Researcher: This site asks a binder to cover exposed hydrophobic side chains while satisfying a helix studded with glutamates right beside them. The target is the bacillithiol system redox-active protein YtxJ from Crocinitomicaceae, and the binder is a nanobody.

Target sequence: MGLFSSKKNTNSNVNWIPLNSIEQLNELTEFSKEKPVVIFKHSTRCSISTMSKSRLDSNWVGTDEDAVMVYLDLIKYRDLSTQIASDFNIMHESPQILVIKNGVCTYSATHGNIDAKLVKAAL

Starting binder: QVQLQESGGGLVEAGGSLRLSCLGSGLASRFLIVGWFRQAPGKEREFVASIFLRSGGTNYADSVKGRFTISRDNAKNTVYLQMSSLKPEDTAVYYCAGRTLSGDVVWGQGTQVTVSS

Folding the sequences together gives this model.
Amino acid sequence: MGLFSSKKNTNSNVNWIPLNSIEQLNELTEFSKEKPVVIFKHSTRCSISTMSKSRLDSNWVGTDEDAVMVYLDLIKYRDLSTQIASDFNIMHESPQILVIKNGVCTYSATHGNIDAKLVKAAL
Amino acid sequence: QVQLQESGGGLVEAGGSLRLSCLGSGLASRFLIVGWFRQAPGKEREFVASIFLRSGGTNYADSVKGRFTISRDNAKNTVYLQMSSLKPEDTAVYYCAGRTLSGDVVWGQGTQVTVSS
Repeated sequence: MGLFSSKKNTNSNVNWIPLNSIEQLNELTEFSKEKPVVIFKHSTRCSISTMSKSRLDSNWVGTDEDAVMVYLDLIKYRDLSTQIASDFNIMHESPQILVIKNGVCTYSATHGNIDAKLVKAAL
Repeated sequence: QVQLQESGGGLVEAGGSLRLSCLGSGLASRFLIVGWFRQAPGKEREFVASIFLRSGGTNYADSVKGRFTISRDNAKNTVYLQMSSLKPEDTAVYYCAGRTLSGDVVWGQGTQVTVSS
């Protein structure tokens, strides 16, 4: 049901779509030929990751016309994180944000370098 | 506002077949995934099938595997549910639902399917 649930986070400027399967990653990769896809990889058990996501949520100034915003729970979906590293030839980090355009990663940032304005500029 | 509209419901005898359609303006371009859910009287709404619109990847509830097929026609902005070997327990209101690429979840109004013995 996860992709059909309509829960909203009232503390977020971002309408995050959860990433929970390889099939969904394939779909989003194909969609990146039409509009940028942002994948935010986050560990829910790490305070640095939690703070990074909170900063991104609070400071995001983009709209749904700018990109599709996707969230990956690294604790629950380790296989997806491995697949992303392989598909996009990017070394895994946590937290990590990737911008995917035309099926390739064109921008990434990790840890304290994750900044909403820089991500928006990379779209 | 994106809307989904179901059609094709009706009365059918057990063992019969029925095809449901889900139409949405810009469905093929606007949606990540579209699926079917159903709700029998007095029961919770349950998942039936879903399809990713670009890759075509599908998923089915165990109760309908081998009997139902979900498909899409992106040129017509339509998702179909082909139901075969229908049983009385398939009787329900069937709802089309989807998640858009902007993150919104959209539900249709439902279409009644009644399978008689």

How do they meet?

Modeller: The structures and binding effects here are all computed, not measured. Numbering is sequential along each chain, without an antibody scheme. Binder I33, F37, S50, A97 and V105 gather around target F4 in the N-terminal loop. Among the binder's recognition loops, CDR2 lies against the helix bearing target E27, while CDR3 reaches target N15, F31, D64 and V68. Each variant is compared with the template, the best design so far.

Researcher: Take S50V with R54L. In CDR2, S50 touches target F4, and R54 forms salt bridges with target E27 and E34. Should I expect better or worse binding?

Modeller: Far worse, by prediction. No reliable pose emerges. Losing the charge pairs is a plausible cause, though valine could also crowd target F4.

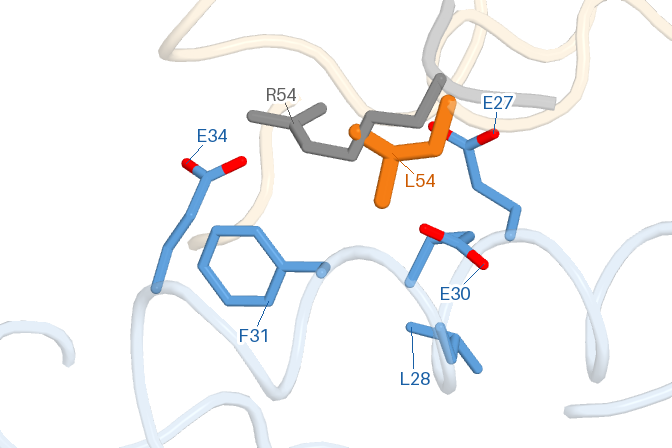
Binder R54L is overlaid on the template's pose near target E27, F31 and E34, with the old side chain gray, the new one orange and target residues blue. Here and below, any dashes link polar atoms that lie close in one sampled model; the text goes by what most predictions agree on, which may be fewer bonds.

Researcher: F52 in CDR2 rests on target L3, E23, Q24 and E27. R99 in CDR3 hydrogen-bonds to the backbone of target L3 and S5. Is binding worse or better with F52W and R99L?

Modeller: Worse in the model. The binder docks differently, with W52 on target Q24, E27 and L28, and L99 on target F31 and V68. Leucine cannot replace arginine's hydrogen bonds, which may release the target's N-terminal loop, but either substitution could be responsible.

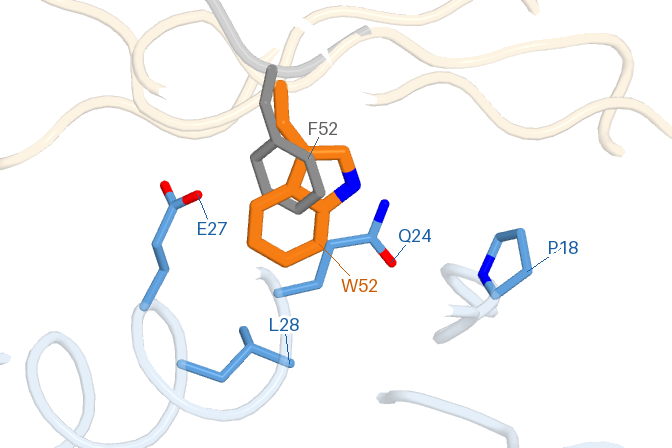
Binder F52W appears near target Q24, E27 and L28, with the old binder overlaid on the new pose.

Researcher: I33 in CDR1 contacts target L3 and F4, and F52 spans target L3 and the helix. Does binding survive I33E with F52D?

Modeller: No, it is predicted to weaken sharply, leaving the pose uncertain. Two new carboxylates probably suit neither the hydrophobic patch nor the acidic helix.

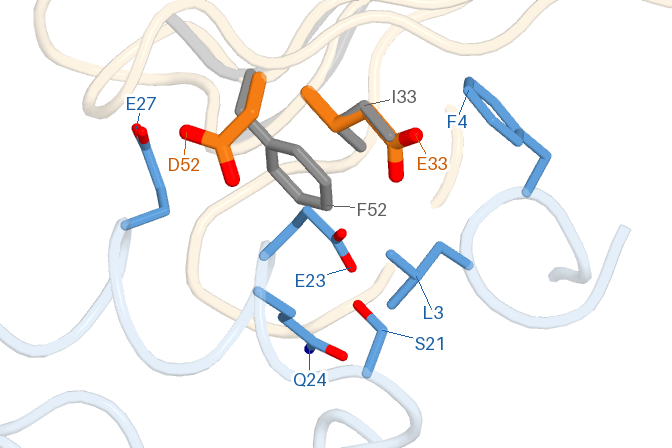
Binder I33E and F52D are overlaid on the template's pose near target L3, F4, E23 and E27.

Researcher: R54N changes the partner of target E27 and E34, and D104G changes a CDR3 residue that grazes target N15. What is their joint effect?

Modeller: Negative, with a large computed loss and no dependable pose. Asparagine lacks arginine's reach and charge, and glycine may loosen CDR3.

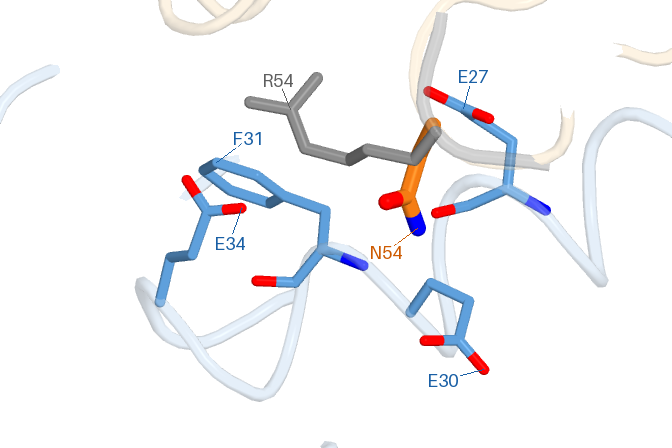
Binder R54N is overlaid on the template's pose beside target E27, E30, F31 and E34.

Researcher: I'm considering ordering S29K with L101F. S29 in CDR1 has no lasting contact, and L101 in CDR3 touches target F31 and V68. Does this bind better or worse?

Modeller: Better, as predicted binding improves, and it becomes the template. F101 keeps both partners and adds target L28, K29 brushes target F31, and binder D104 gains a hydrogen bond to target N15. Binder R54 loses its salt bridge to target E27. The ring may fill the hydrophobic surface more fully, but neither substitution can take sole credit.

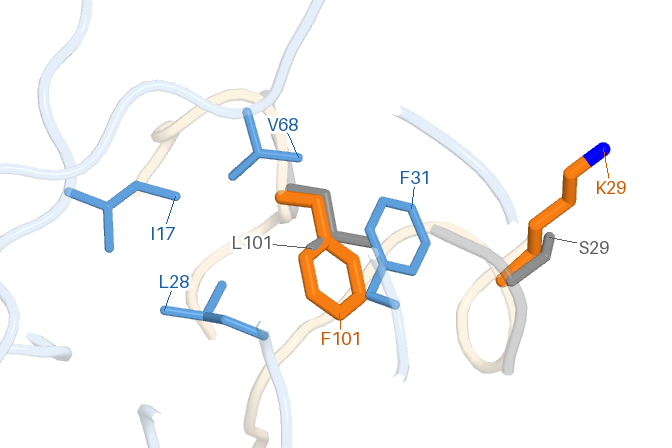
Binder L101F and S29K are shown with target I17, L28, F31 and V68.

Researcher: R54 now lies against target E27 and F31 and pairs with target E34. Is binding worse or better with R54F?

Modeller: Much worse in the prediction. The ring contacts target E27, E30, F31 and E34, and the backbone hydrogen bond to target E27 persists, but the salt bridge is gone. Packing apparently cannot replace positive charge among these glutamates.

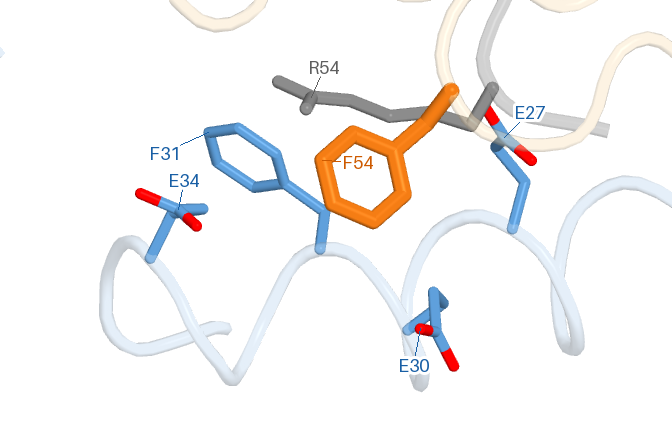
Binder R54F is shown with target E27, E30, F31 and E34.

Researcher: G35 in CDR1 only skims target F4. Does binding come through G35R intact?

Modeller: No, modelled binding falls steeply, with no convincing pose. There is probably no room for a long, charged side chain where target F4 sits.

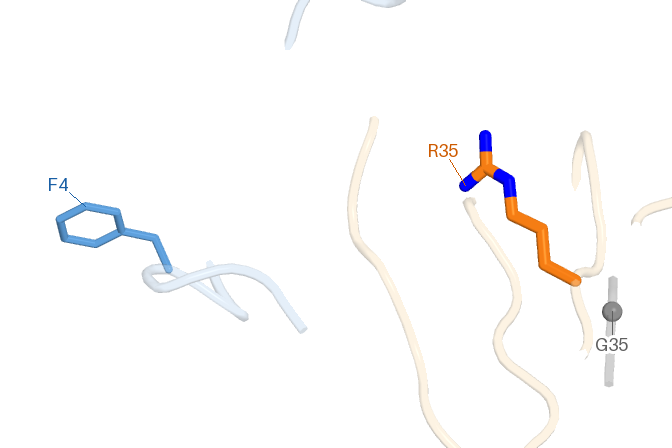
Binder G35R is shown beside target F4.

Researcher: S55 in CDR2 hydrogen-bonds to target E27 through both backbone and side chain. What is the effect of S55T?

Modeller: Positive, by prediction, so it joins the template. Threonine keeps both bonds and adds packing against target N26 and E27. Elsewhere, binder D104 gains a salt bridge to target K8. The extra methyl group likely improves the fit while preserving the hydroxyl's role.

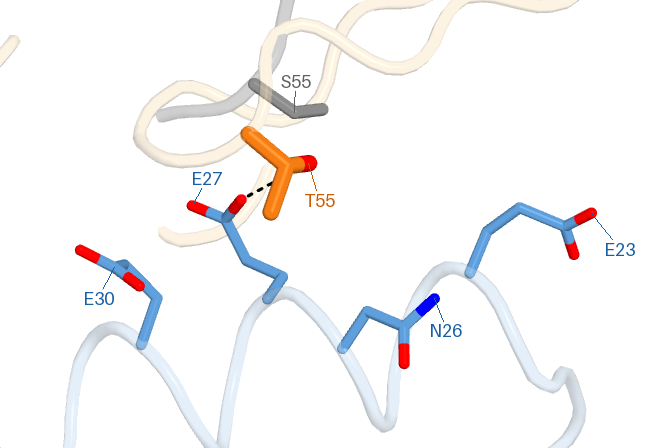
Binder S55T is shown with target E23, N26, E27 and E30.

Researcher: L53 in CDR2 bonds to target E27 through its backbone, and F101 covers target L28, F31 and V68. Would a variant with L53F and F101N bind better or worse?

Modeller: Neither; predicted binding is about the same, and the template stays. F53 retains the backbone bond, while N101 touches target F31 and hydrogen-bonds to target K35. That polar contact may offset lost packing, so a ring at binder position 101 does not look essential.

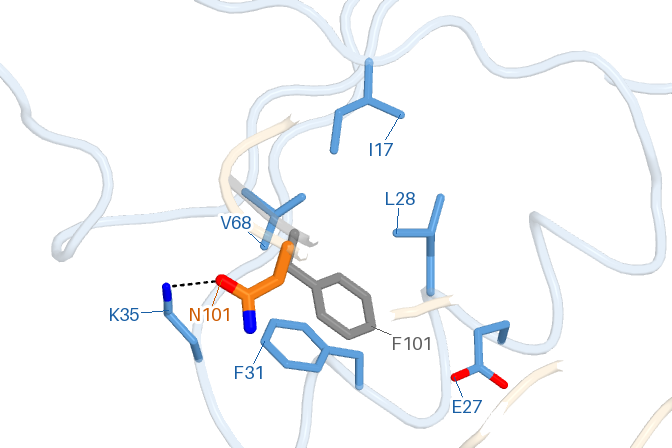
Binder F101N is shown with target L28, F31, K35 and V68.

Researcher: L32 in CDR1 nestles against target L3, Q24, E27 and L28, and T55 holds target E27. Is binding worse or better with L32R and T55K?

Modeller: Far worse in the model, which settles on no pose. Positive charge does not automatically suit this acidic helix. Arginine may be partly buried here, and lysine lacks threonine's hydroxyl.

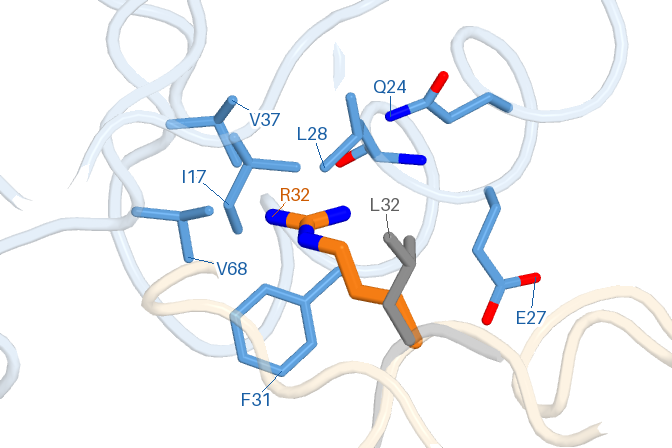
Binder L32R is overlaid on the template's pose near target Q24, E27, L28 and F31.

Researcher: F52S removes the ring lying across target L3, E23, Q24 and E27. Does binding survive?

Modeller: No, the expected loss is large, and the binder cannot be placed reliably. This lone substitution suggests that the ring supplies packing that serine is too small to provide.

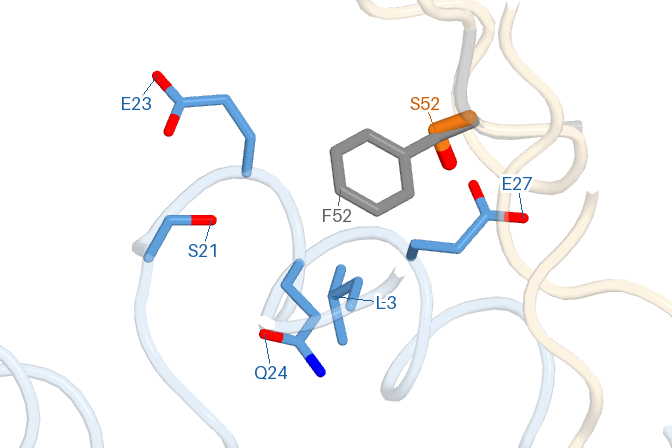
Binder F52S is overlaid on the template's pose near target L3, E23, Q24 and E27.

Researcher: F52R replaces that same ring, and V105Y changes a CDR3 residue touching target F4 and S6. Their combined effect?

Modeller: Negative, and strongly so in the prediction, with no trustworthy pose. Arginine may pack poorly despite the nearby glutamates, or tyrosine may crowd target F4.

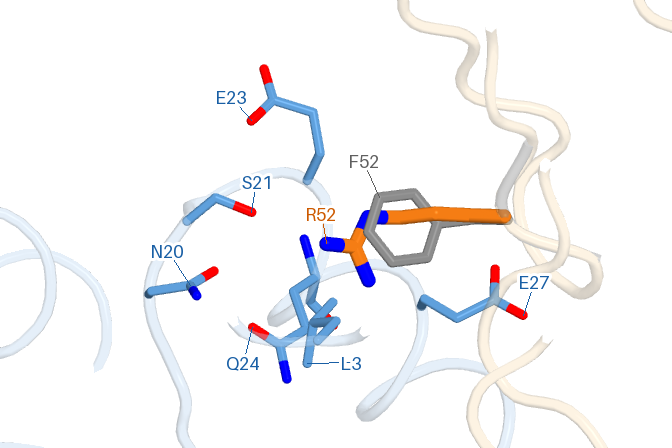
Binder F52R is overlaid on the template's pose near target L3, E23, Q24 and E27.

Researcher: G103 in CDR3 lightly contacts target N15 and I17. If I order G103L, should it bind better or worse?

Modeller: Worse; predicted binding drops. Leucine lies against target N15, W16 and I17, while binder R99 loses target I17. The loop may need glycine's small size or backbone freedom more than added contact.

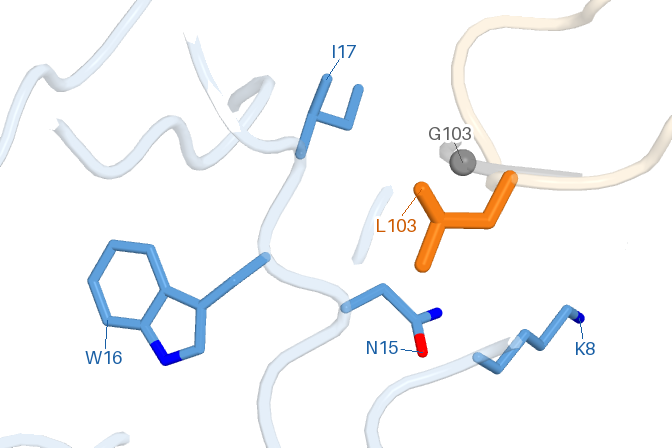
Binder G103L is shown with target K8, N15, W16 and I17.

Researcher: L32 and F52 both touch target L3, Q24 and E27. Is binding worse or better with L32W and F52L?

Modeller: Much worse, as modelled. W32 misses target L28, L52 reaches only target E23 and E27, and binder L53 loses its backbone bond to target E27. Redistributing bulk probably spoils the fit against the helix.

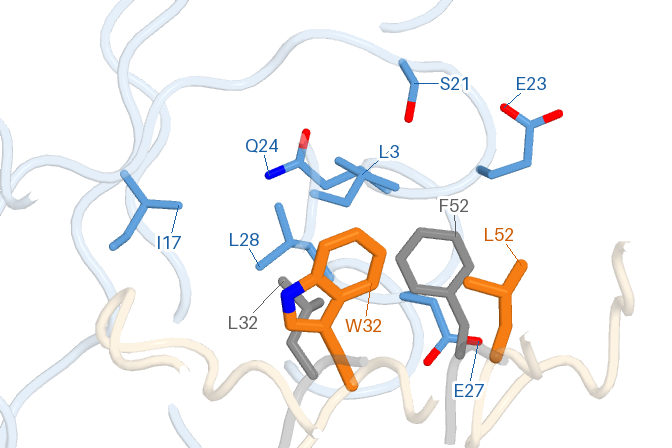
Binder L32W and F52L are shown with target L3, E23, Q24, E27 and L28.

Researcher: Now pair L32W with T55S. L32's contacts include target L28, and T55 leans on target N26 and E27. Does binding stay intact?

Modeller: No, computed binding weakens greatly. W32 again misses target L28, and S55 keeps its hydrogen bonds without threonine's packing. Undoing the earlier gain probably contributes, and tryptophan may be too bulky.

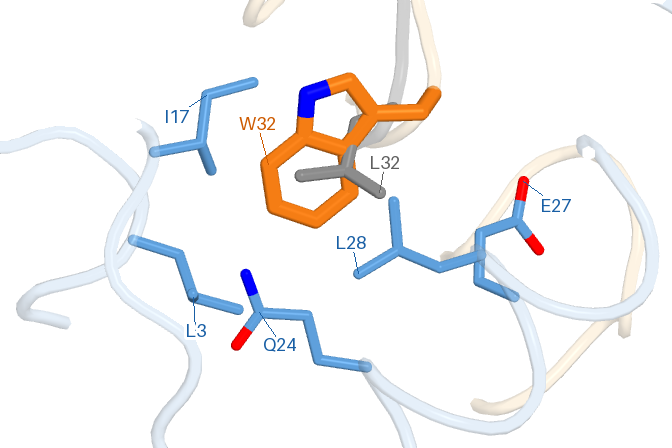
Binder L32W is shown with target L3, I17, Q24, E27 and L28.

Researcher: R99 bonds to the backbone of target L3 and S5, while G103 grazes target N15 and I17. What effect do R99L and G103N have together?

Modeller: A large negative one, by prediction. The pose shifts, with L99 on target F4 and N103 hydrogen-bonded to target K35. Both variants containing R99L move, which suggests that arginine helps position the binder, though neither isolates it.

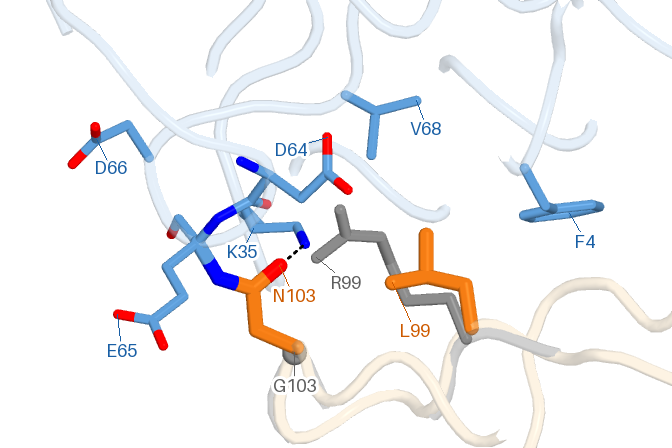
Binder R99L and G103N appear near target F4, K35 and V68, with the old binder overlaid on the new pose.

Researcher: Consider G98S with G103P in CDR3. G98 just reaches target F4, and G103 skims target N15 and I17. Is that a better or worse binder?

Modeller: The model makes it far worse. S98 still hardly meets target F4, P103 contacts target K7 and N15, and binder F101 loses target L28. Proline may force an unsuitable loop shape, although serine could contribute.

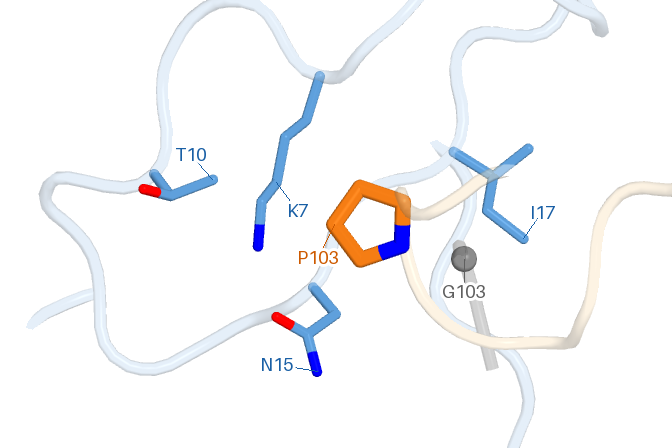
Binder G103P is shown with target K7, T10, N15 and I17.

Researcher: L32F alone replaces the leucine on target L3, Q24, E27 and L28. Worse or better?

Modeller: Predicted binding is much worse. F32 touches target L3, I17 and E27, while binder R99 loses its packing against target L3 and I17. The ring seems to compete for the space that arginine uses.

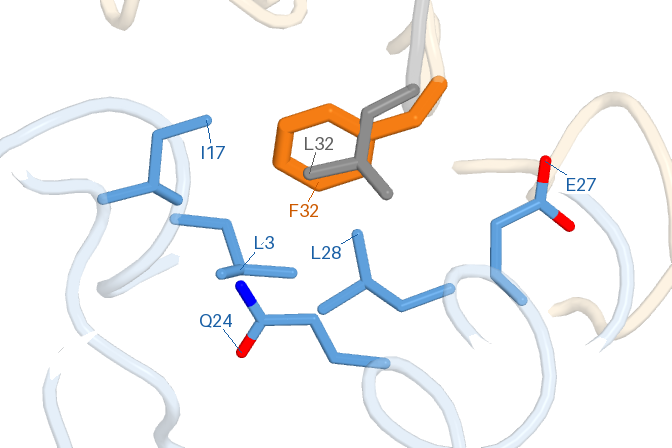
Binder L32F is shown with target L3, I17, Q24, E27 and L28.

Researcher: R30 in CDR1 has no consistent partner. S102 in CDR3 touches target D64 and makes a backbone hydrogen bond to target N15. Does binding survive R30S with S102R?

Modeller: Yes, and it is predicted to improve, so both enter the template. R102 keeps those contacts and adds a salt bridge to target E65, while S30 stays unengaged. Binder R54 regains its salt bridge to target E27, and binder L32 now rests on target L28 and F31. The new charge pair is a plausible explanation, though the substitutions are not separated.

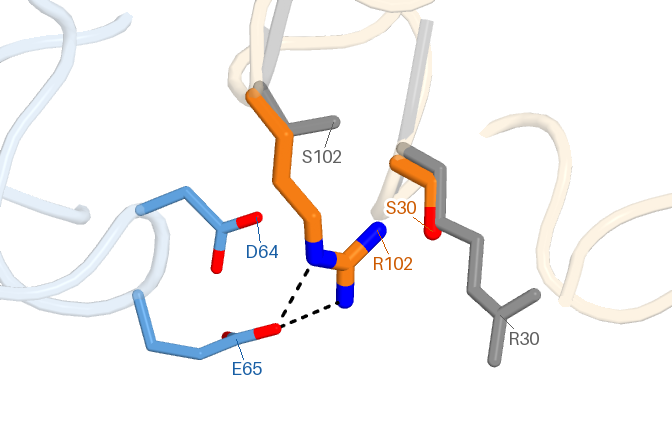
Binder S102R and R30S are shown with target D64 and E65.

Researcher: Which design is best overall?

Modeller: That variant, carrying S29K, R30S, S55T, L101F and S102R. It is predicted to bind far better than the starting binder, with a confidently modelled interface.

Final binder: QVQLQESGGGLVEAGGSLRLSCLGSGLAKSFLIVGWFRQAPGKEREFVASIFLRTGGTNYADSVKGRFTISRDNAKNTVYLQMSSLKPEDTAVYYCAGRTFRGDVVWGQGTQVTVSS

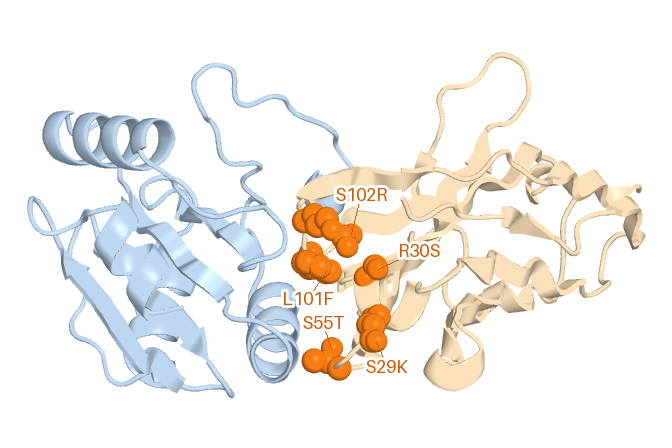
The final complex shows the target in pale blue and the binder in pale orange, with side chains that differ from the start as orange spheres.

Researcher: What does this target want from a binder?

Modeller: The predictions favor an uncharged cradle for target F4, formed by binder I33, F37, S50, A97 and V105, with G35 leaving room. Against the target helix, they favor leucine at binder position 32, phenylalanine at 52, arginine at 54 and threonine at 55, with the CDR2 backbone bonding to target E27.

In the binder's CDR3, they favor R99 holding the target's N-terminal backbone and glycine at 103. Phenylalanine at 101 and arginine at 102 fit well, though their support comes from paired substitutions, and 101 also appears to tolerate asparagine.

They argue against aromatic bulk at binder position 32, charge around target F4, a small or charged residue at 52, a neutral one at 54, and a larger or stiffer one at 103. Positive charge looks useful where it reaches a target glutamate without disturbing the hydrophobic packing.